# Designing a nanobody against a CheX-like protein

A phenylalanine stands out from a beta strand of our target, a chemotaxis phosphatase CheX-like domain-containing protein from Gammaproteobacteria. Its ring and the strands, loops and helix around it form the site for a 120-residue nanobody. Every structure and binding outcome here is a computational prediction, not a measurement.

Target sequence: MIEEDFQVFIDSVINYFQQMNDADIIVDTPYLNENQTPIFEEYTGVIGISGNNKGLVYFTASKPMLLKILQIIQETDNSEENLVDLVGEVANTISGNARRKFGDEFNISVPFVFKGQPETVLLPKDKDKHTFIIPLKWNDHQAFIGIYLNGNG

Starting nanobody: QVQLVETGGGLVQAGGSLRLSCAASGNNFSDINMGWFRQAPGKQRELVAAILADEIELYADSVKGRFTISRDNTKGSVYLQMNSLKPEDTAVYYCAAMGYPRGDSIKTYWGRGTQVTVSS

Predicted structure:
């Protein structure tokens, strides 16, 4: 996966939030996270990528953001279990939408989801690779897409 | 349905080691993301380590360099080697499995948990 391909994920996230028929998502300038400290909010869904490239994509969001999504889709279950399930479904949808651009050689895994940020989950370190970070804002809530690419697994 | 059985917990002195094992009894283990979570009294459950189906490993900062996660797809098992244990590692450790074949649901399956107690 080459650097220019992160636009596909930007387009995917814009499309996801446009379907909410609410505020537009604001996508800030993507950057390389060279210090290798991952950026996580309270809830994170991780999608493994395989095929032509091996890596991962994650979507990480605050609790208020996820609660707002639940409100819009008229879901009344606000339990922690449902919040972690939701962040995984968002990650899965964004990654699945990106597959249209990349074709059948872009395989995504089922999501891995977790809550927490006080002890940062460290991604595999590769001095030749860094995480691309796409900062997002929606209804004044912060989120991020992280893209970690390794040309071989 | 995936069923998970943890073993290997116990009481250990600070600086010691334990190896946790989790046997999964479901189909398609090689397609499943596996993880270890822990919950100390009065705290929320937190991720300790994960090993994805593509074998990418994730670790909480608090355990990096001390804990190692691994999986054996032939045996349907995931392991957590815990070295240089500290009293703050004391918790109930849960094995978790995430995903269904073909992405039907992202519901998490949890084991019953195994107690790890690290004495000072």

Numbering runs sequentially along each chain, with no antibody scheme. Our phenylalanine is target F112, and at the start the binder's F37, L47, A50, L52 and M98 gather around it. Mutations always refer to the binder, and each mutant is built on the best design so far and compared with it.

1. We begin with M34L/I56K/Y59P, and computed binding falls steeply. In CDR2, I56 originally rests against target G55, L56 and P124, while Y59 makes a backbone hydrogen bond with target L122. M34 in CDR1 only grazes target F112. The mutant cannot be placed reliably, but proline may disturb the backbone pairing, and lysine may suit that nonpolar patch poorly.

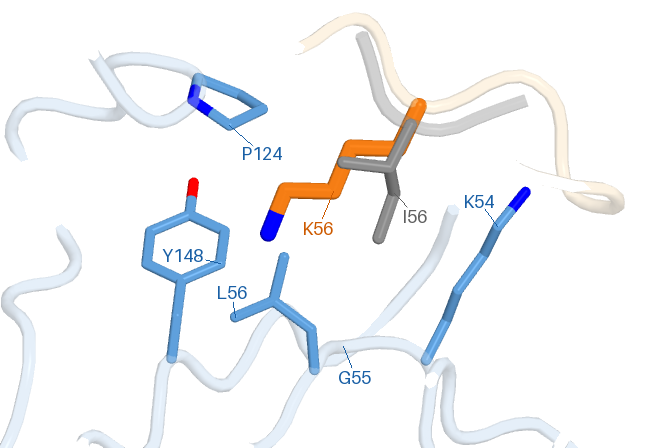
I56K laid onto the earlier pose near target G55, L56 and P124, with the old side chain gray, the new one orange and target residues blue. These views use one predicted model apiece and draw its polar contacts as dashes; the discussion ignores those that don't recur across predictions.

2. G35N/Y59F makes the modelled interaction much weaker. No dependable pose emerges. G35 in CDR1 lies just within reach of target F112, so a side chain there may crowd its surroundings. Phenylalanine could still make the backbone bond to target L122, so that contact does not explain the loss.

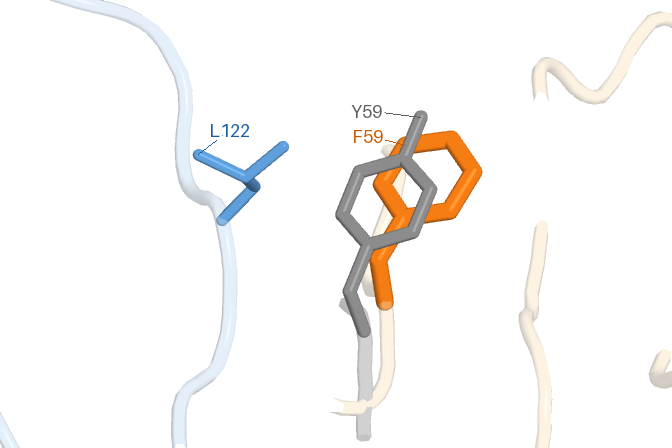
Y59F beside target L122.

3. With G35S/G103H/T108I, computed binding drops sharply. Beforehand, G35 brushes target F112, while in CDR3, T108 brushes target V113 and G103 has no lasting partner. These faint contacts explain little, and the mutant's placement is uncertain. We still hold the starting design.

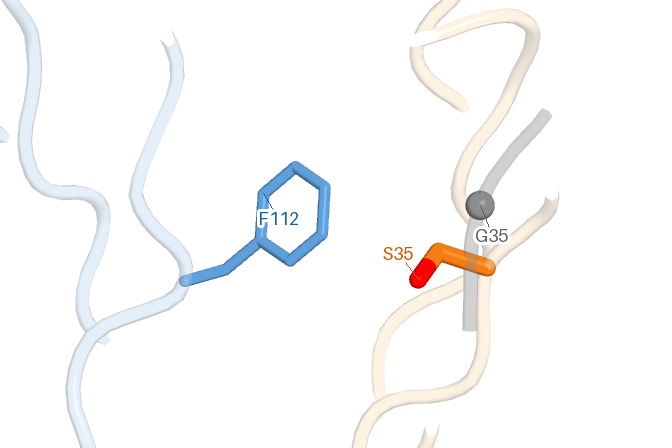
G35S beside target F112.

4. Next comes A53N/S105K/I106L, and computed binding goes up. In CDR2, A53 has no stable contact, whereas N53 hydrogen-bonds to target S50 and the backbone of G48, and leans on S109. In CDR3, L106 keeps target P111 and trades G88 and E89 for V113, while K105 only skims target N82, D85 and E89. The backbone bonds to target L122 and T120 disappear. The new polar contacts plausibly compensate, though no mutation is isolated. We carry all three forward.

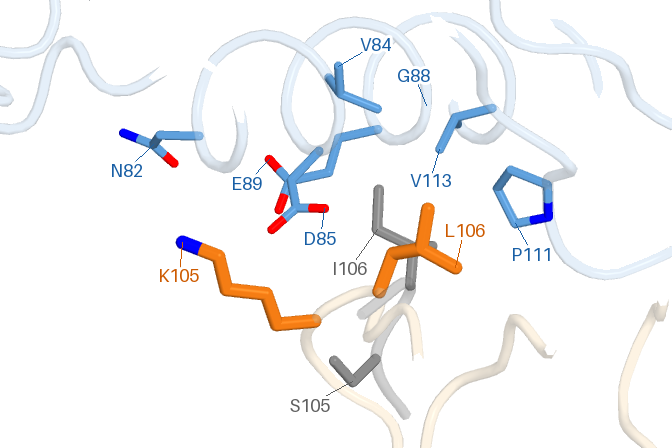
I106L and S105K among target D85, G88, E89, P111 and V113.

5. The modelled interaction gets weaker with G35N/Y100V. N35 now presses against target F112, but V100 in CDR3 loses the tyrosine's hold on target V110 and P111, probably because it is too short. Binder L47 also leaves target F114. Either mutation could be responsible.

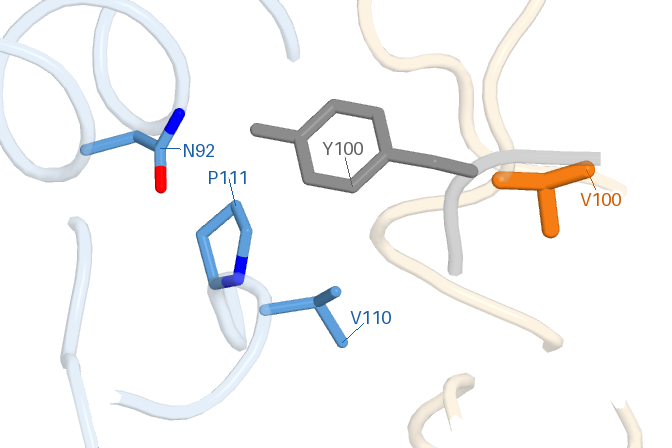
Y100V near target N92, V110 and P111.

6. N53D/I56V leaves computed binding about level. D53 keeps the hydrogen bond to target S50 but loses the one to the G48 backbone, perhaps because aspartate lacks the amide donor. V56 sits against target G55 and L56, and the backbone bonds to target L122 and T120 return. Gains and losses may cancel, and we stay with mutant 4.

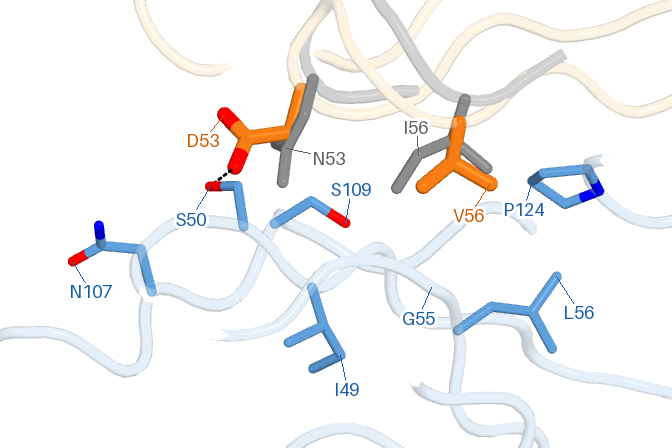
I56V and N53D with target S50, G55, L56 and S109.

7. For N33R/Y100S, the modelled interaction is far weaker. N33 in CDR1 hydrogen-bonds to the backbone of target V110, but the long arginine makes only glancing contacts. S100 gives up target V110 and P111. The nanobody shifts, and binder N53 loses target S50 and S109. Too much bulk at one position and too little at the other may both contribute.

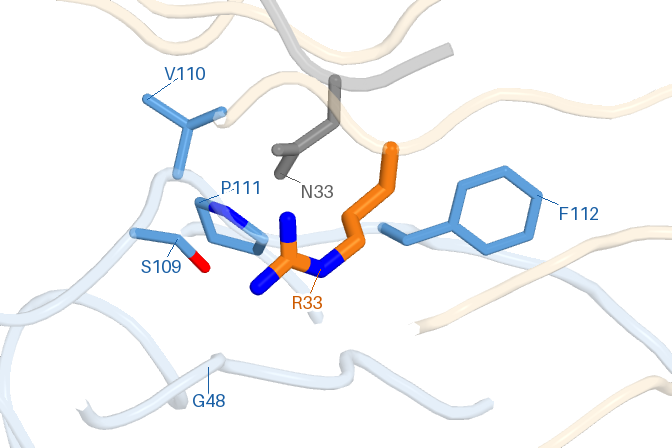
N33R near target G48, S109, V110 and F112.

8. A50W/Y100S sends computed binding a long way down. Tryptophan in CDR2 meets target F112 as alanine does, but framework F37 loses target F114, suggesting that the large ring disturbs the fit nearby. S100 again finds no steady partner, so we cannot separate the two effects.

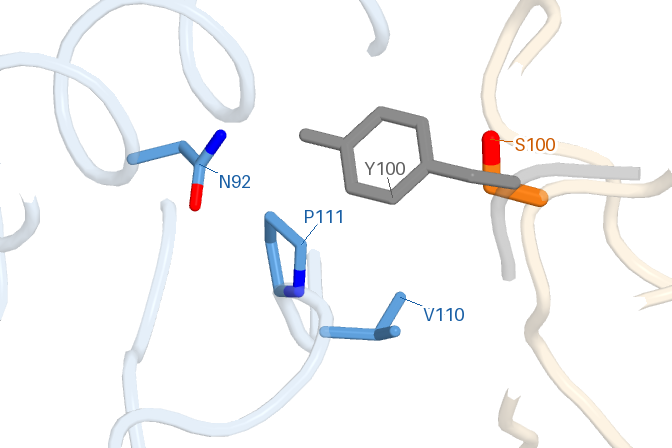
Y100S near target N92, V110 and P111.

9. Now take L52Y/K105L/T108I: the modelled interaction weakens greatly. L52 in CDR2 normally nestles among target V46, G48 and F112, where a tyrosine hydroxyl might be hard to bury. The other mutations remove polar groups near the acidic target D85. Without a trustworthy pose, both explanations remain guesses.

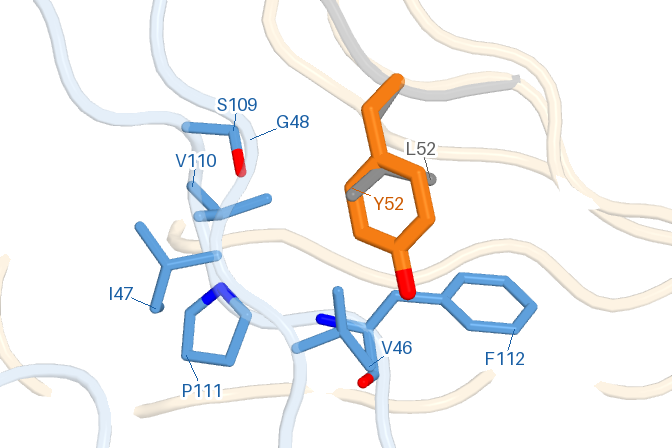
L52Y laid onto the earlier pose, with target V46, G48 and F112.

10. Computed binding is essentially unchanged by L52F/N53M/E57L. F52 keeps the leucine's partners and adds target L56. M53 replaces hydrogen bonds with close packing against target G48, S50 and S109, and L57 stays peripheral. This part of CDR2 seems to accept a more hydrophobic solution, but mutant 4 remains the best design so far.

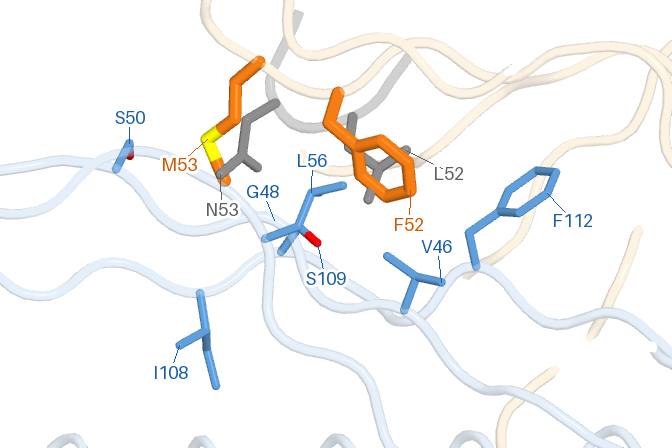
N53M and L52F with target V46, G48, S50, L56, S109 and F112.

11. D31M/A50Y/M98L brings a large fall in computed binding. In the parent, D31 in CDR1 just reaches target V110, A50 touches target F112, and M98 in CDR3 lies across target F112 and V113. The mutant has no reliable placement. Crowding at position 50 would fit the tryptophan result too, although the branched L98 or the loss of D31 may also matter.

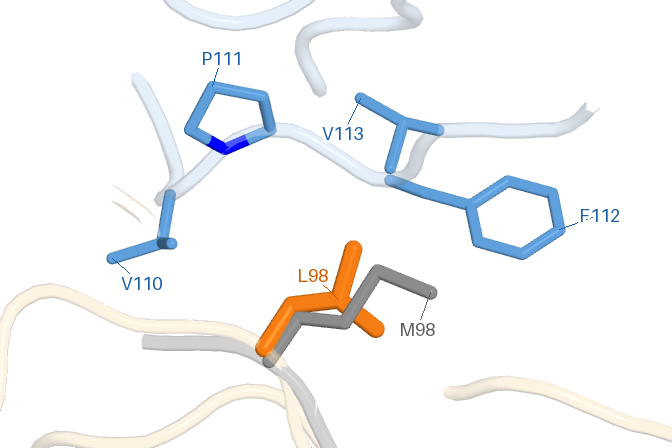
M98L beside target V110, P111, F112 and V113.

12. With D31F/K105V, the modelled interaction becomes much weaker. Both original residues touch the target only lightly, and neither replacement holds a contact. Yet the pose moves, separating binder N33, L52 and N53 from their packing partners, target V110, G48 and S109. Charged residues may suit this rim better, but the local contacts do not explain so large a change.

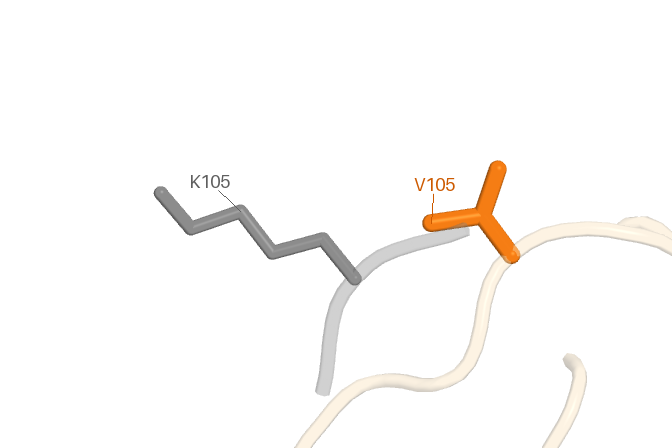
K105V with the old binder laid onto the new pose and no target residue close enough to draw.

13. We turn to N33S/D104G, and the modelled interaction gets stronger. The smaller S33 keeps the hydrogen bond to the target V110 backbone and fits against F112. Position 104 in CDR3 has no steady contact before or after, but nearby L106 moves from target V113 to G88 and E89, and binder T108 gains a hydrogen bond to target D85. Glycine may help the loop settle, or removing a negative charge may ease its approach to the acidic helix. Neither mutation is tested alone, and both go forward.

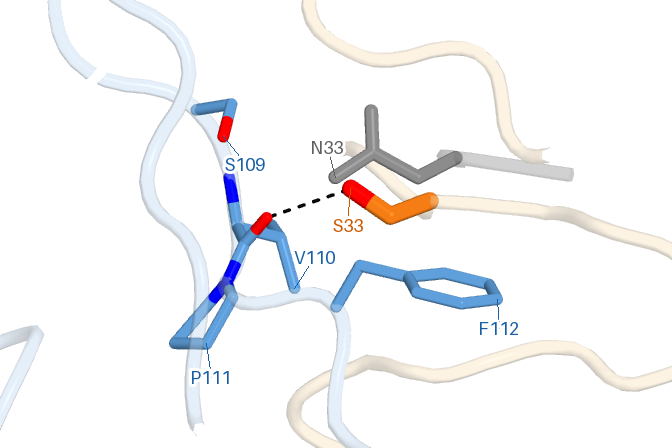
N33S with target S109, V110, P111 and F112.

14. M98N/Y100L lowers computed binding. In the best design so far, Y100 hydrogen-bonds to target E89 and N92 while lying against E89, V110 and P111. Leucine retains only the V110 contact. N98 still meets target F112 and bonds to the V113 backbone, which apparently does not make up the difference.

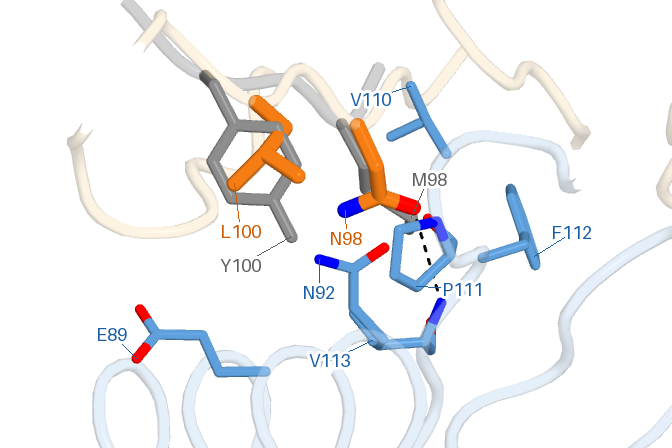
M98N and Y100L with target E89, N92, V110, F112 and V113.

15. Computed binding also goes down with Y100N/T108V. N100 merely skims target V110 and P111, so a short polar side chain seems no substitute for tyrosine. V108 lacks the hydroxyl that bonds to target D85. Binder K105 and L106 pick up contacts with D85, but L106 lets go of target G88 and E89.

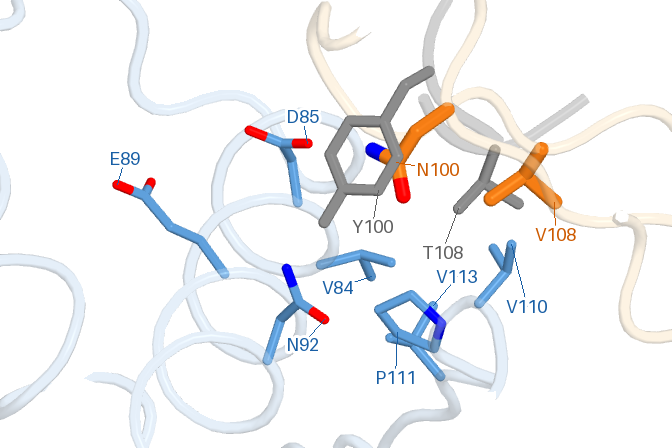
Y100N and T108V with target D85, E89, N92, V110 and P111.

16. G35S/K105T leaves the modelled interaction far weaker. S35 comes up against target F112, while binder S33 loses that ring and binder L47 loses target F114. T105, like the lysine, hardly reaches target E89. Serine may disrupt the fit around the ring, and losing a positive charge near the acidic helix could add to the cost.

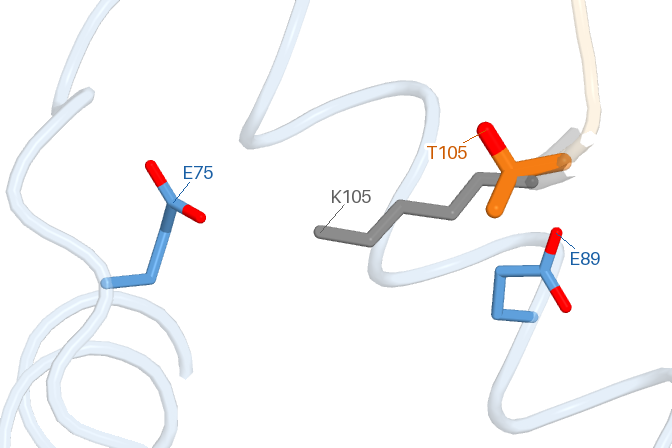
K105T near target E75 and E89.

The best design overall is mutant 13, which carries N33S/A53N/D104G/S105K/I106L. Its computed binding is far stronger than that of the starting nanobody, and its interface is predicted with moderate confidence.

Final sequence: QVQLVETGGGLVQAGGSLRLSCAASGNNFSDISMGWFRQAPGKQRELVAAILNDEIELYADSVKGRFTISRDNTKGSVYLQMNSLKPEDTAVYYCAAMGYPRGGKLKTYWGRGTQVTVSS

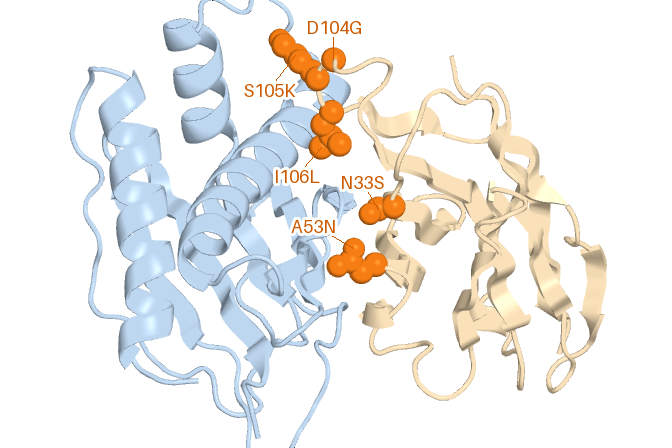
The final complex, with the target pale blue, the binder pale orange and the side chains that differ from the start as orange spheres.

So what does this target want from a binder? At the centre, the predictions favor a hydrophobic cradle for target F112 and its neighbours V113 and F114, built from binder F37, L47, A50, L52 and M98. Beside it, they favor a small polar residue at position 33 that bonds to the target V110 backbone. Binder N53 reaches target G48 and S50, although aspartate and methionine are tolerated in the combinations tried. Binder positions 59 and 61 pair through their backbones with target L122 and T120.

Toward the helix, the predictions favor tyrosine at 100, whose ring and hydroxyl let it cover target V110 and P111 while bonding to E89 and N92. Binder L106 supplies an aliphatic surface against the helix, and T108 a hydroxyl for target D85.

They disfavor mutants that add a side chain at 35, put a large aromatic at 50 or arginine at 33, replace Y100, or strip the charge from K105 or the hydroxyl from T108. Each of those mutations comes with others, so these are patterns in predicted binding, and the share of any single residue remains an inference.